Student: The target is a T9SS type A sorting domain-containing protein from a Rhodothermaceae bacterium.

Target sequence: MKIQFRLRSPTGSEETPENGKTDLLGNYPNPFTDATVISYQVGRPSHIVLEVFNTLGQSVRTLADHHHPAGKHTTILNADGLSTGTNSYRLTGDEIAKRTLQYLGK

Starting nanobody: EVQLVESGGGLVQPGGSLRLSCAASGYSFSILANGWYRQAPGKGREFVAAILSNGQTAYADSVKGRFTISRDNSKNTVYLQMNSLRAEDTAVYYCAADISGPNNRWYWGQGTQVTVSS

The two are predicted to dock like this:
């Protein structure tokens, strides 16, 4: 298993302490053909929007858009309707994080 | 630490059925996702099915309609019901889990062999 680390800076002095910063933890499997599980951390209770974007930067899927308690969360991304190749996903909450994922196509 | 133990593999004829079980110990209320993956000789490990703690599921296209993943939270056990088995389903099947907490690693069982042969 490979662990990826991302360096993140707080957005400012107004951030409250948390047990782990809001961030994307990655997706598995990657690359994928049918579905992948996205894992993410929510540092403090907040409204989270998790979106998937195609290679043209268009939002093609919303995976979450609701209040989350703090902690680790997961969601499923099904490949239906995704473009083959590199897509991206973005978490927006008290932090903003973005990662890429590799869809191999059918 | 979480330990995963698969069972239920074996030899079955084409068209037959098997039910795999994966029992988790150590973290009965902290498992966020379970998955089944398989690896045939000389091939990479491939996704079969996943289930989230909220009940959402996903399947590889090659198994949709034939395999069903389910979870019994009272037993910390995830199941894979495999129907209409084909020779190409022959593989070692691995259970996996993603758990709560700060690390971002998946835990894996040792695998159980499924062989579909006449």
């Amino acid at each position: 298993m490979k662990i990826q680390f991302r360096l993140r800076s707080p957005t400012g002095s107004e951030e409250t302490p948390e047990n782990g910063k809001t961030d994307l933890l990655g997706n598995y499997p990657n690359p994928f053909t049918d579905a992948t599980v996205i894992s993410y951390q929510v540092g403090r209770p907040s409204h989270i929007v998790l979106e998937v974007f195609n290679t043209l930067g268009q939002s093609v899927r919303t995976l979450a858009d609701h209040h989350h308690p703090a902690g680790k969360h997961t969601t499923i991304l099904n490949a239906d309707g995704l473009s083959t190749g590199t897509n991206s996903y973005r978490l927006t909450g008290d932090e903003i994080a973005k990662r890429t994922l590799q869809y191999l196509g059918k | 630490e979480v330990q995963l133990v698969e069972s239920g593999g074996g030899l079955v004829q084409p068209g037959g059925s098997l039910r795999l079980s994966c029992a988790a110990s150590g973290y009965s209320f902290s498992i966020l996702a379970n998955g089944w993956y398989r690896q045939a000789p000389g091939k990479g490990r491939e996704f079969v099915a996943a289930i989230l703690s909220n009940g959402q599921t996903a399947y590889a296209d090659s198994v949709k309609g034939r395999f069903t993943i389910s979870r019994d939270n009272s037993k910390n056990t995830v199941y894979l019901q495999m129907n209409s088995l084909r020779a190409e389903d022959t593989a070692v099947y691995y259970c996996a889990a993603d758990i709560s907490g700060p690390n971002n690693r998946w835990y894996w069982g040792q695998g159980t062999q499924v062989t579909v042969s006449s």

Tutor: Nothing here is measured in a lab; the structures and the effect of each change are computed predictions.

Student: Numbering each chain sequentially, take A50G in CDR2. The binder's Ala50 only grazes target Val37.

Tutor: It is predicted to be strongly deleterious, and no reliable pose emerges. So faint a contact hardly explains that, though glycine may loosen the binder's strand.

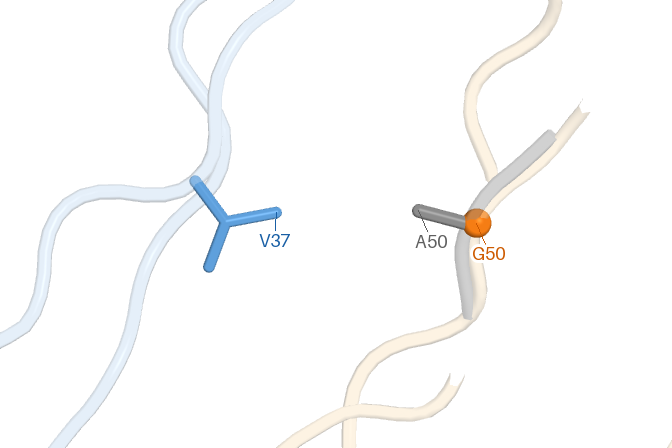
A50G on the incumbent's pose near Val37, with the old side chain gray, the new one orange and target residues blue. These views use one predicted model apiece and draw its polar contacts as dashes; some don't hold up in repeat predictions, and the text doesn't count them.

Student: What about N104I in CDR3? Asn104 rests on target Leu25 and hydrogen-bonds to its backbone.

Tutor: Expect a weaker binder. Isoleucine touches target Leu25 and Gly26, but its side chain cannot make the hydrogen bond, which is the likely cost.

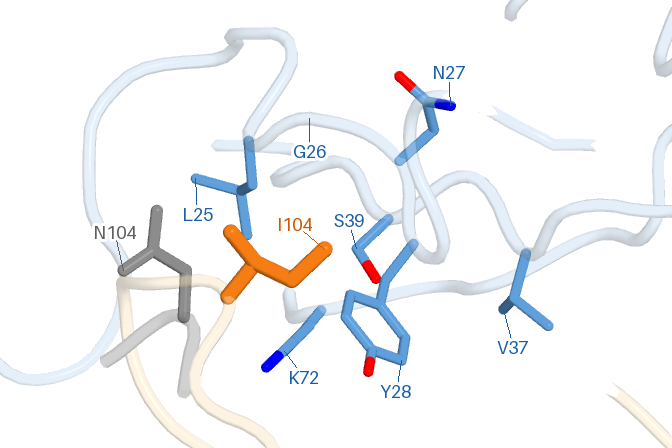
N104I with target Leu25, Gly26 and Lys72.

Student: In CDR2, Gln56 lies against target Ile76. How does Q56V fare?

Tutor: The prediction is a much weaker binder, without a dependable pose. Valine might seem a good partner for isoleucine, but perhaps it lacks glutamine's reach or its polar tip.

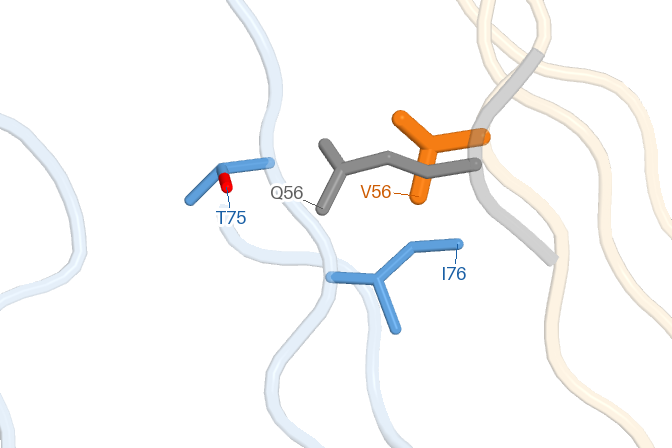
Q56V beside target Thr75 and Ile76.

Student: Asp98 in CDR3 hydrogen-bonds to target Ser39 and forms a salt bridge with target Lys72. What does D98E do?

Tutor: It is predicted to be highly deleterious, leaving the pose uncertain. Keeping the charge is not enough; the extra methylene may put the carboxylate in the wrong place.

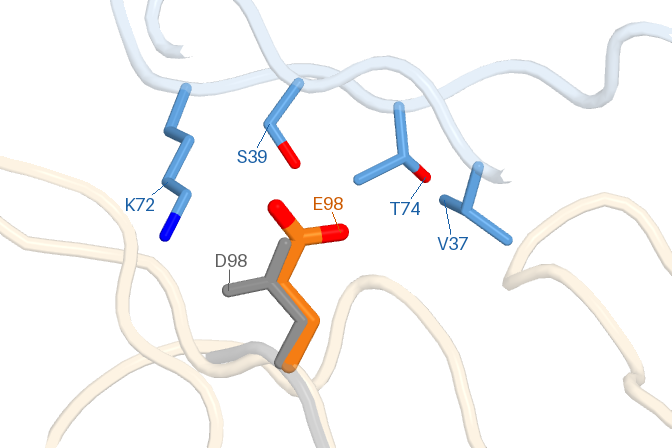
D98E on the incumbent's pose, near target Ser39, Lys72 and Thr74.

Student: And Y59K? Tyr59, in CDR2, just brushes target Asp34.

Tutor: This is predicted to be beneficial, and the variant becomes the incumbent. Lysine also hardly touches Asp34, so the contacts don't explain it. A positive charge may help near that aspartate, which sits close to the binder's own Asp61.

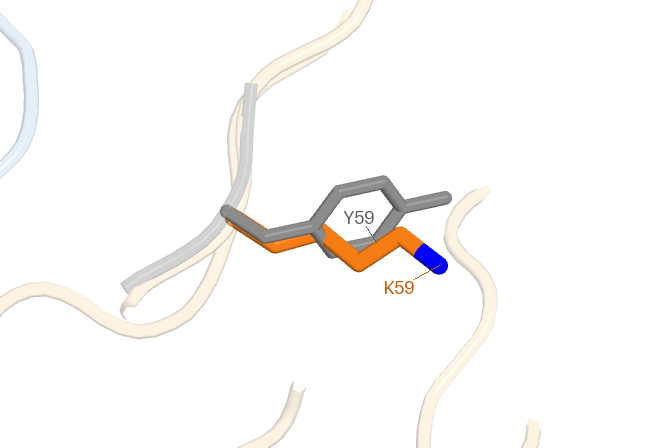
Y59K, with no target residue close enough to draw.

Student: D98S changes the aspartate that engages target Ser39 and Lys72. What happens?

Tutor: A far weaker binder is expected. Serine hydrogen-bonds to Lys72, but the salt bridge and the bond to Ser39 disappear, apparently with too little to replace them.

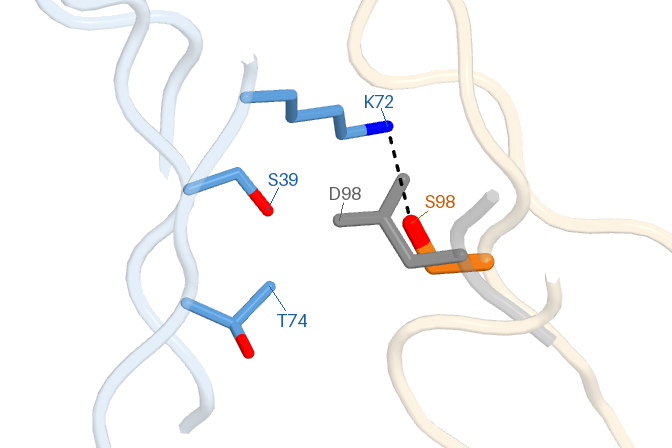
D98S with target Ser39, Lys72 and Thr74.

Student: Ala58 in CDR2 sits against target Ile76. What about A58L?

Tutor: That is predicted to be severely deleterious, with no trustworthy pose. Alanine already reaches the target, so there may be no room for leucine.

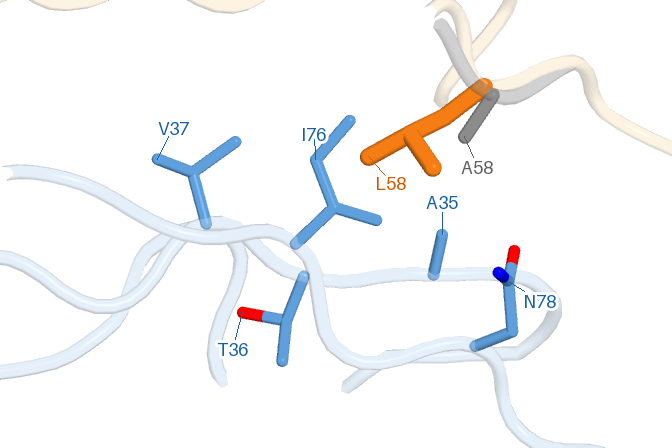
A58L on the incumbent's pose, near target Ala35, Ile76 and Asn78.

Student: Consider L52R, D98A and G101S together. Leu52 in CDR2 covers target Val37, Thr74, Thr75 and Ile76; Asp98 bonds to Ser39 and Lys72; Gly101 in CDR3 skims Lys72.

Tutor: The variant is expected to bind far more weakly, and its placement is unresolved. A long, charged arginine may fit that uncharged patch poorly, and alanine gives up Asp98's bonds, but the blame cannot be divided.

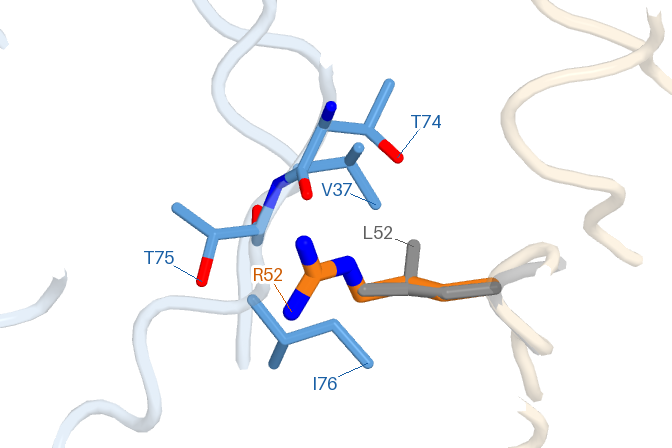
L52R on the incumbent's pose, with target Val37, Thr74, Thr75 and Ile76.

Student: In CDR1, Leu32 leans on target Lys72 and Thr74, with a backbone hydrogen bond to Thr74. How about L32G?

Tutor: The predicted effect is strongly deleterious, and no convincing pose remains. Glycine removes the packing, and its flexibility probably unsettles the backbone bond too.

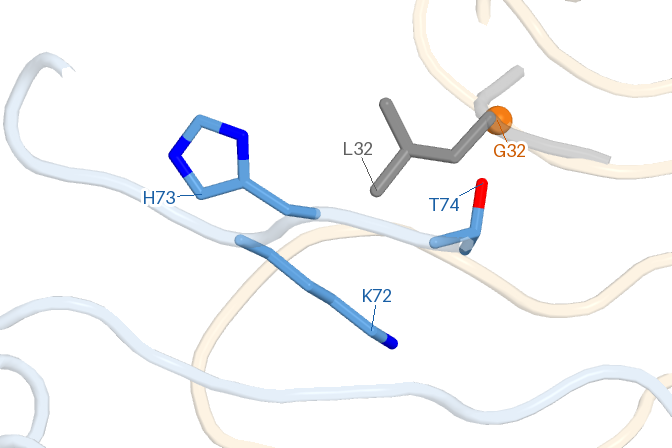
L32G on the incumbent's pose, near target Lys72, His73 and Thr74.

Student: What of L52T, at the leucine covering target Val37 and Thr74 through Ile76?

Tutor: It is expected to be a stronger binder and takes over as incumbent. Threonine gives up Val37 but keeps the rest. The binder's Ala33 now meets Thr74, and its Gln56 hydrogen-bonds to Thr75 and the Ile76 backbone. The smaller side chain plausibly lets its neighbours settle closer to this strand.

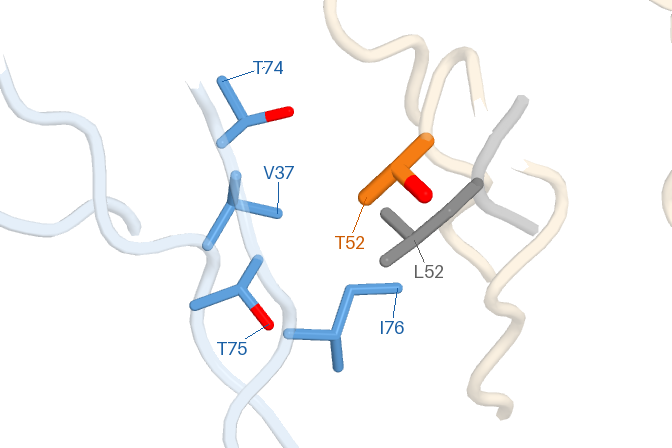
L52T with target Val37, Thr74, Thr75 and Ile76.

Student: Asn103 in CDR3 makes a backbone hydrogen bond to target Lys72. Does N103Y matter?

Tutor: It is predicted to be deleterious. The bond survives and the ring reaches target Glu15, so the contacts offer no clear cause. Perhaps asparagine better suits the loop's shape.

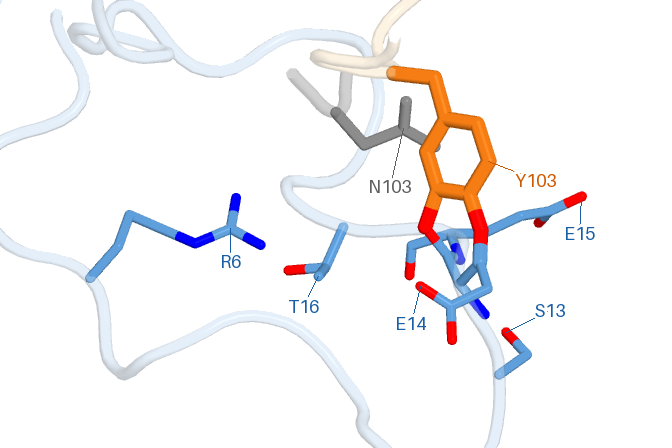
N103Y near target Ser13, Glu14 and Glu15.

Student: Take T52S, T57E and I99H. Thr52 rests on target Thr74 through Ile76, Thr57 in CDR2 grazes Ile76 and Asn78, and Ile99 in CDR3 bonds to Lys72 through its backbone.

Tutor: Together they are predicted to be very deleterious, and the pose shifts. His99 keeps the backbone bond, but Ser52 and Glu57 scarcely reach the target. The binder's Ala33 and Ala58 lose their packing on Thr74 and Ile76, while its Ala60 meets Asp34. Losing threonine's methyl at 52 may contribute, though no change is isolated.

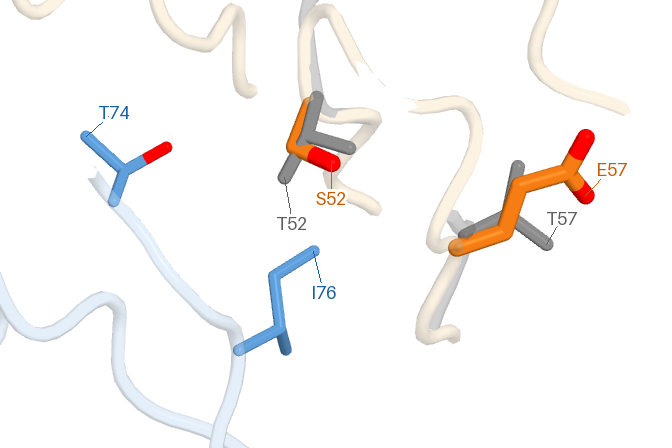
T52S and T57E near target Thr74 and Ile76, with the old binder laid onto the new pose.

Student: How does A58L do with Thr52 in place? Ala58 still touches target Ile76.

Tutor: Again a much weaker binder is expected, with no settled pose. Shrinking residue 52 does not seem to make room at 58.

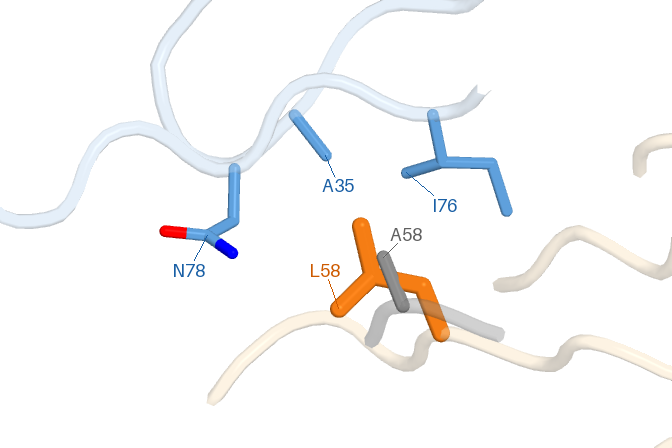
A58L with target Ala35, Ile76 and Asn78.

Student: And N104V, replacing the asparagine that touches target Leu25 and bonds to its backbone?

Tutor: The prediction is deleterious. Valine keeps the packing but loses the hydrogen bond, as isoleucine does. Both also branch close to the backbone, which may suit this loop poorly.

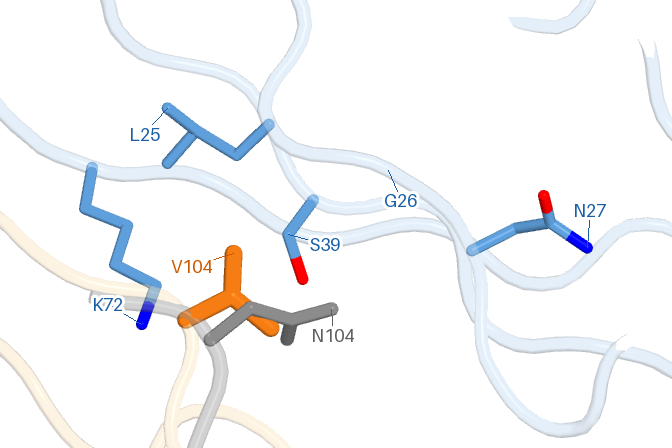
N104V with target Leu25, Gly26 and Lys72.

Student: What about F29G, D98L and S100D? Phe29 in CDR1 has no consistent target contact, Asp98 bonds to target Ser39 and Lys72, and Ser100 in CDR3 only brushes Lys72.

Tutor: This variant is expected to be a stronger binder and becomes the incumbent. Gly29 makes no steady contact and Leu98 merely grazes Ser39 and Thr74, but Asp100 now lies against Lys72 and forms the salt bridge. Moving the acid may be what makes Asp98 dispensable, although no change can be credited alone. The binder's Leu32 and Ala33 stop packing on Thr74, Ile99 loses its bond to Lys72, Ala60 meets Asp34, and Asp61 comes near another target acid, Asp80.

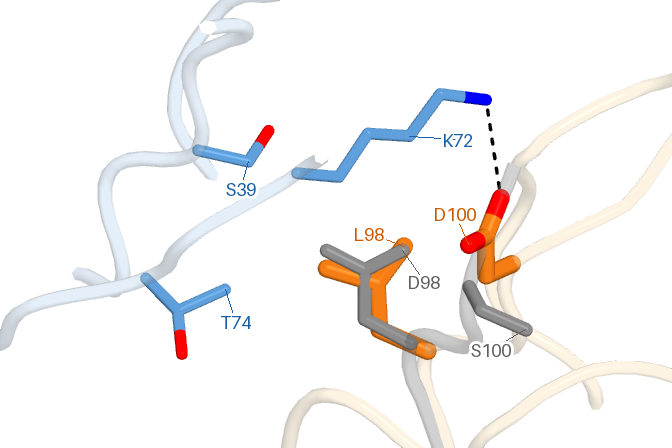
D98L and S100D with target Ser39, Lys72 and Thr74.

Student: Leu98 only skims target Ser39 and Thr74. What does L98V do?

Tutor: It is predicted to be deleterious. Valine skims the same residues, and the binder regains packing on Thr74 and Leu25, but Asp100 loses Lys72, salt bridge included. Residue 98 may therefore help to position the loop that presents the acid.

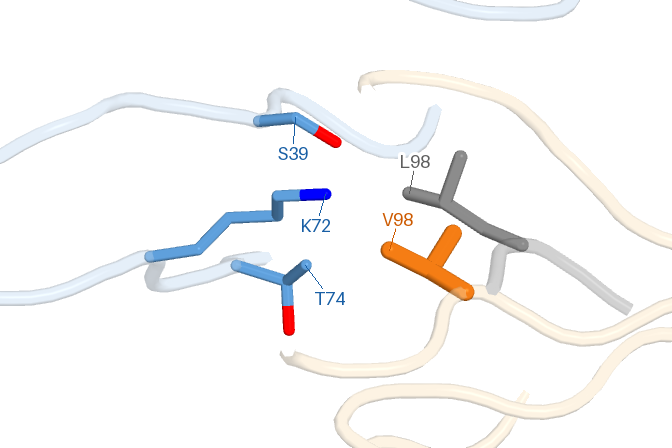
L98V with target Ser39, Lys72 and Thr74.

Student: Consider L32F, K59R and W106I. Leu32 touches target Lys72 and bonds to Thr74 through its backbone, Lys59 grazes Asp34, and Trp106 in CDR3 covers Tyr28 and Val37.

Tutor: The expected result is a much weaker binder. Phe32 keeps leucine's contacts and adds packing on Thr74, while Arg59 has no stable contact. Ile106 touches only Tyr28, and the binder's Tyr37 comes away from Tyr28 and Pro29. New packing by Ala33 on Val37 and Gln56 on Thr75 does not compensate. Disruption of the aromatic cluster is a plausible cause, but the changes are not separated.

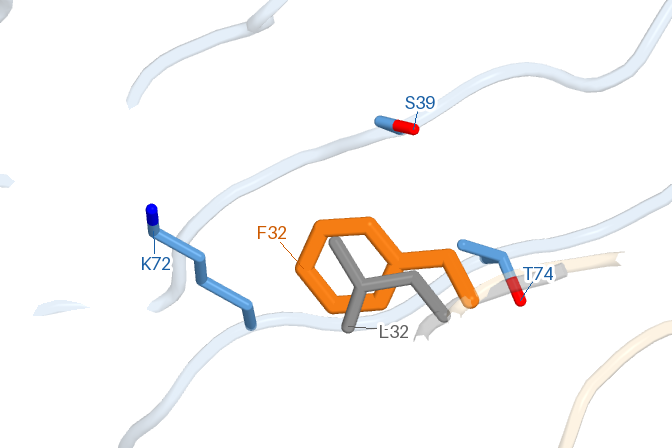
L32F with target Ser39, Lys72 and Thr74.

Student: Which design comes out best overall?

Tutor: The one carrying F29G, L52T, Y59K, D98L and S100D. It is predicted to bind far more strongly than the starting nanobody, with a confidently modelled interface.

Final sequence: EVQLVESGGGLVQPGGSLRLSCAASGYSGSILANGWYRQAPGKGREFVAAITSNGQTAKADSVKGRFTISRDNSKNTVYLQMNSLRAEDTAVYYCAALIDGPNNRWYWGQGTQVTVSS

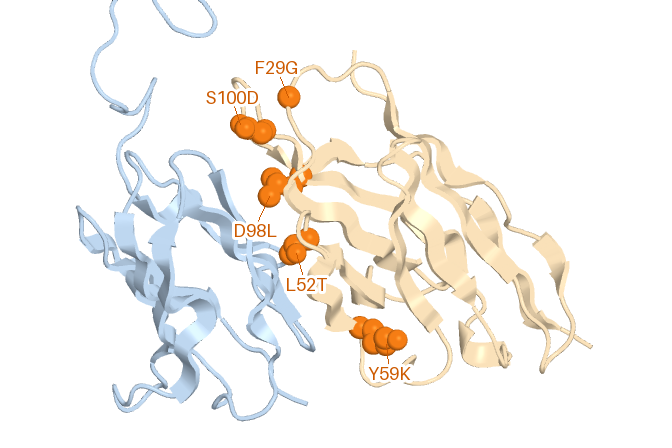
The final complex, with the target pale blue, the binder pale orange and side chains that differ from the start as orange spheres.

Student: So what does this target want from a binder?

Tutor: The predictions favor an acid placed to meet target Lys72, best supplied here by Asp100 with leucine at 98, while Leu32 packs on that lysine and bonds through its backbone to Thr74. Along target Thr74 to Ile76, they favor a close fit: compact threonine at 52, hydrogen-bonding glutamine at 56 and small alanine at 58.

The binder's aromatic Tyr37, Trp106 and Trp108 gather on target Tyr28, with Pro29 and Val37 alongside. Its Phe47, Ala60 and Asp61 meet target Asp34, and Asp61 also pairs with target Lys106, though these positions go untested. Lysine is preferred to tyrosine at 59, and asparagine to the alternatives tried at 103 and 104.

The predictions argue against glycine at 32 or 50, valine at 56, bulk at 58, and branched hydrophobic side chains at 104. They also disfavor any change that leaves target Lys72 without a well-placed acidic partner.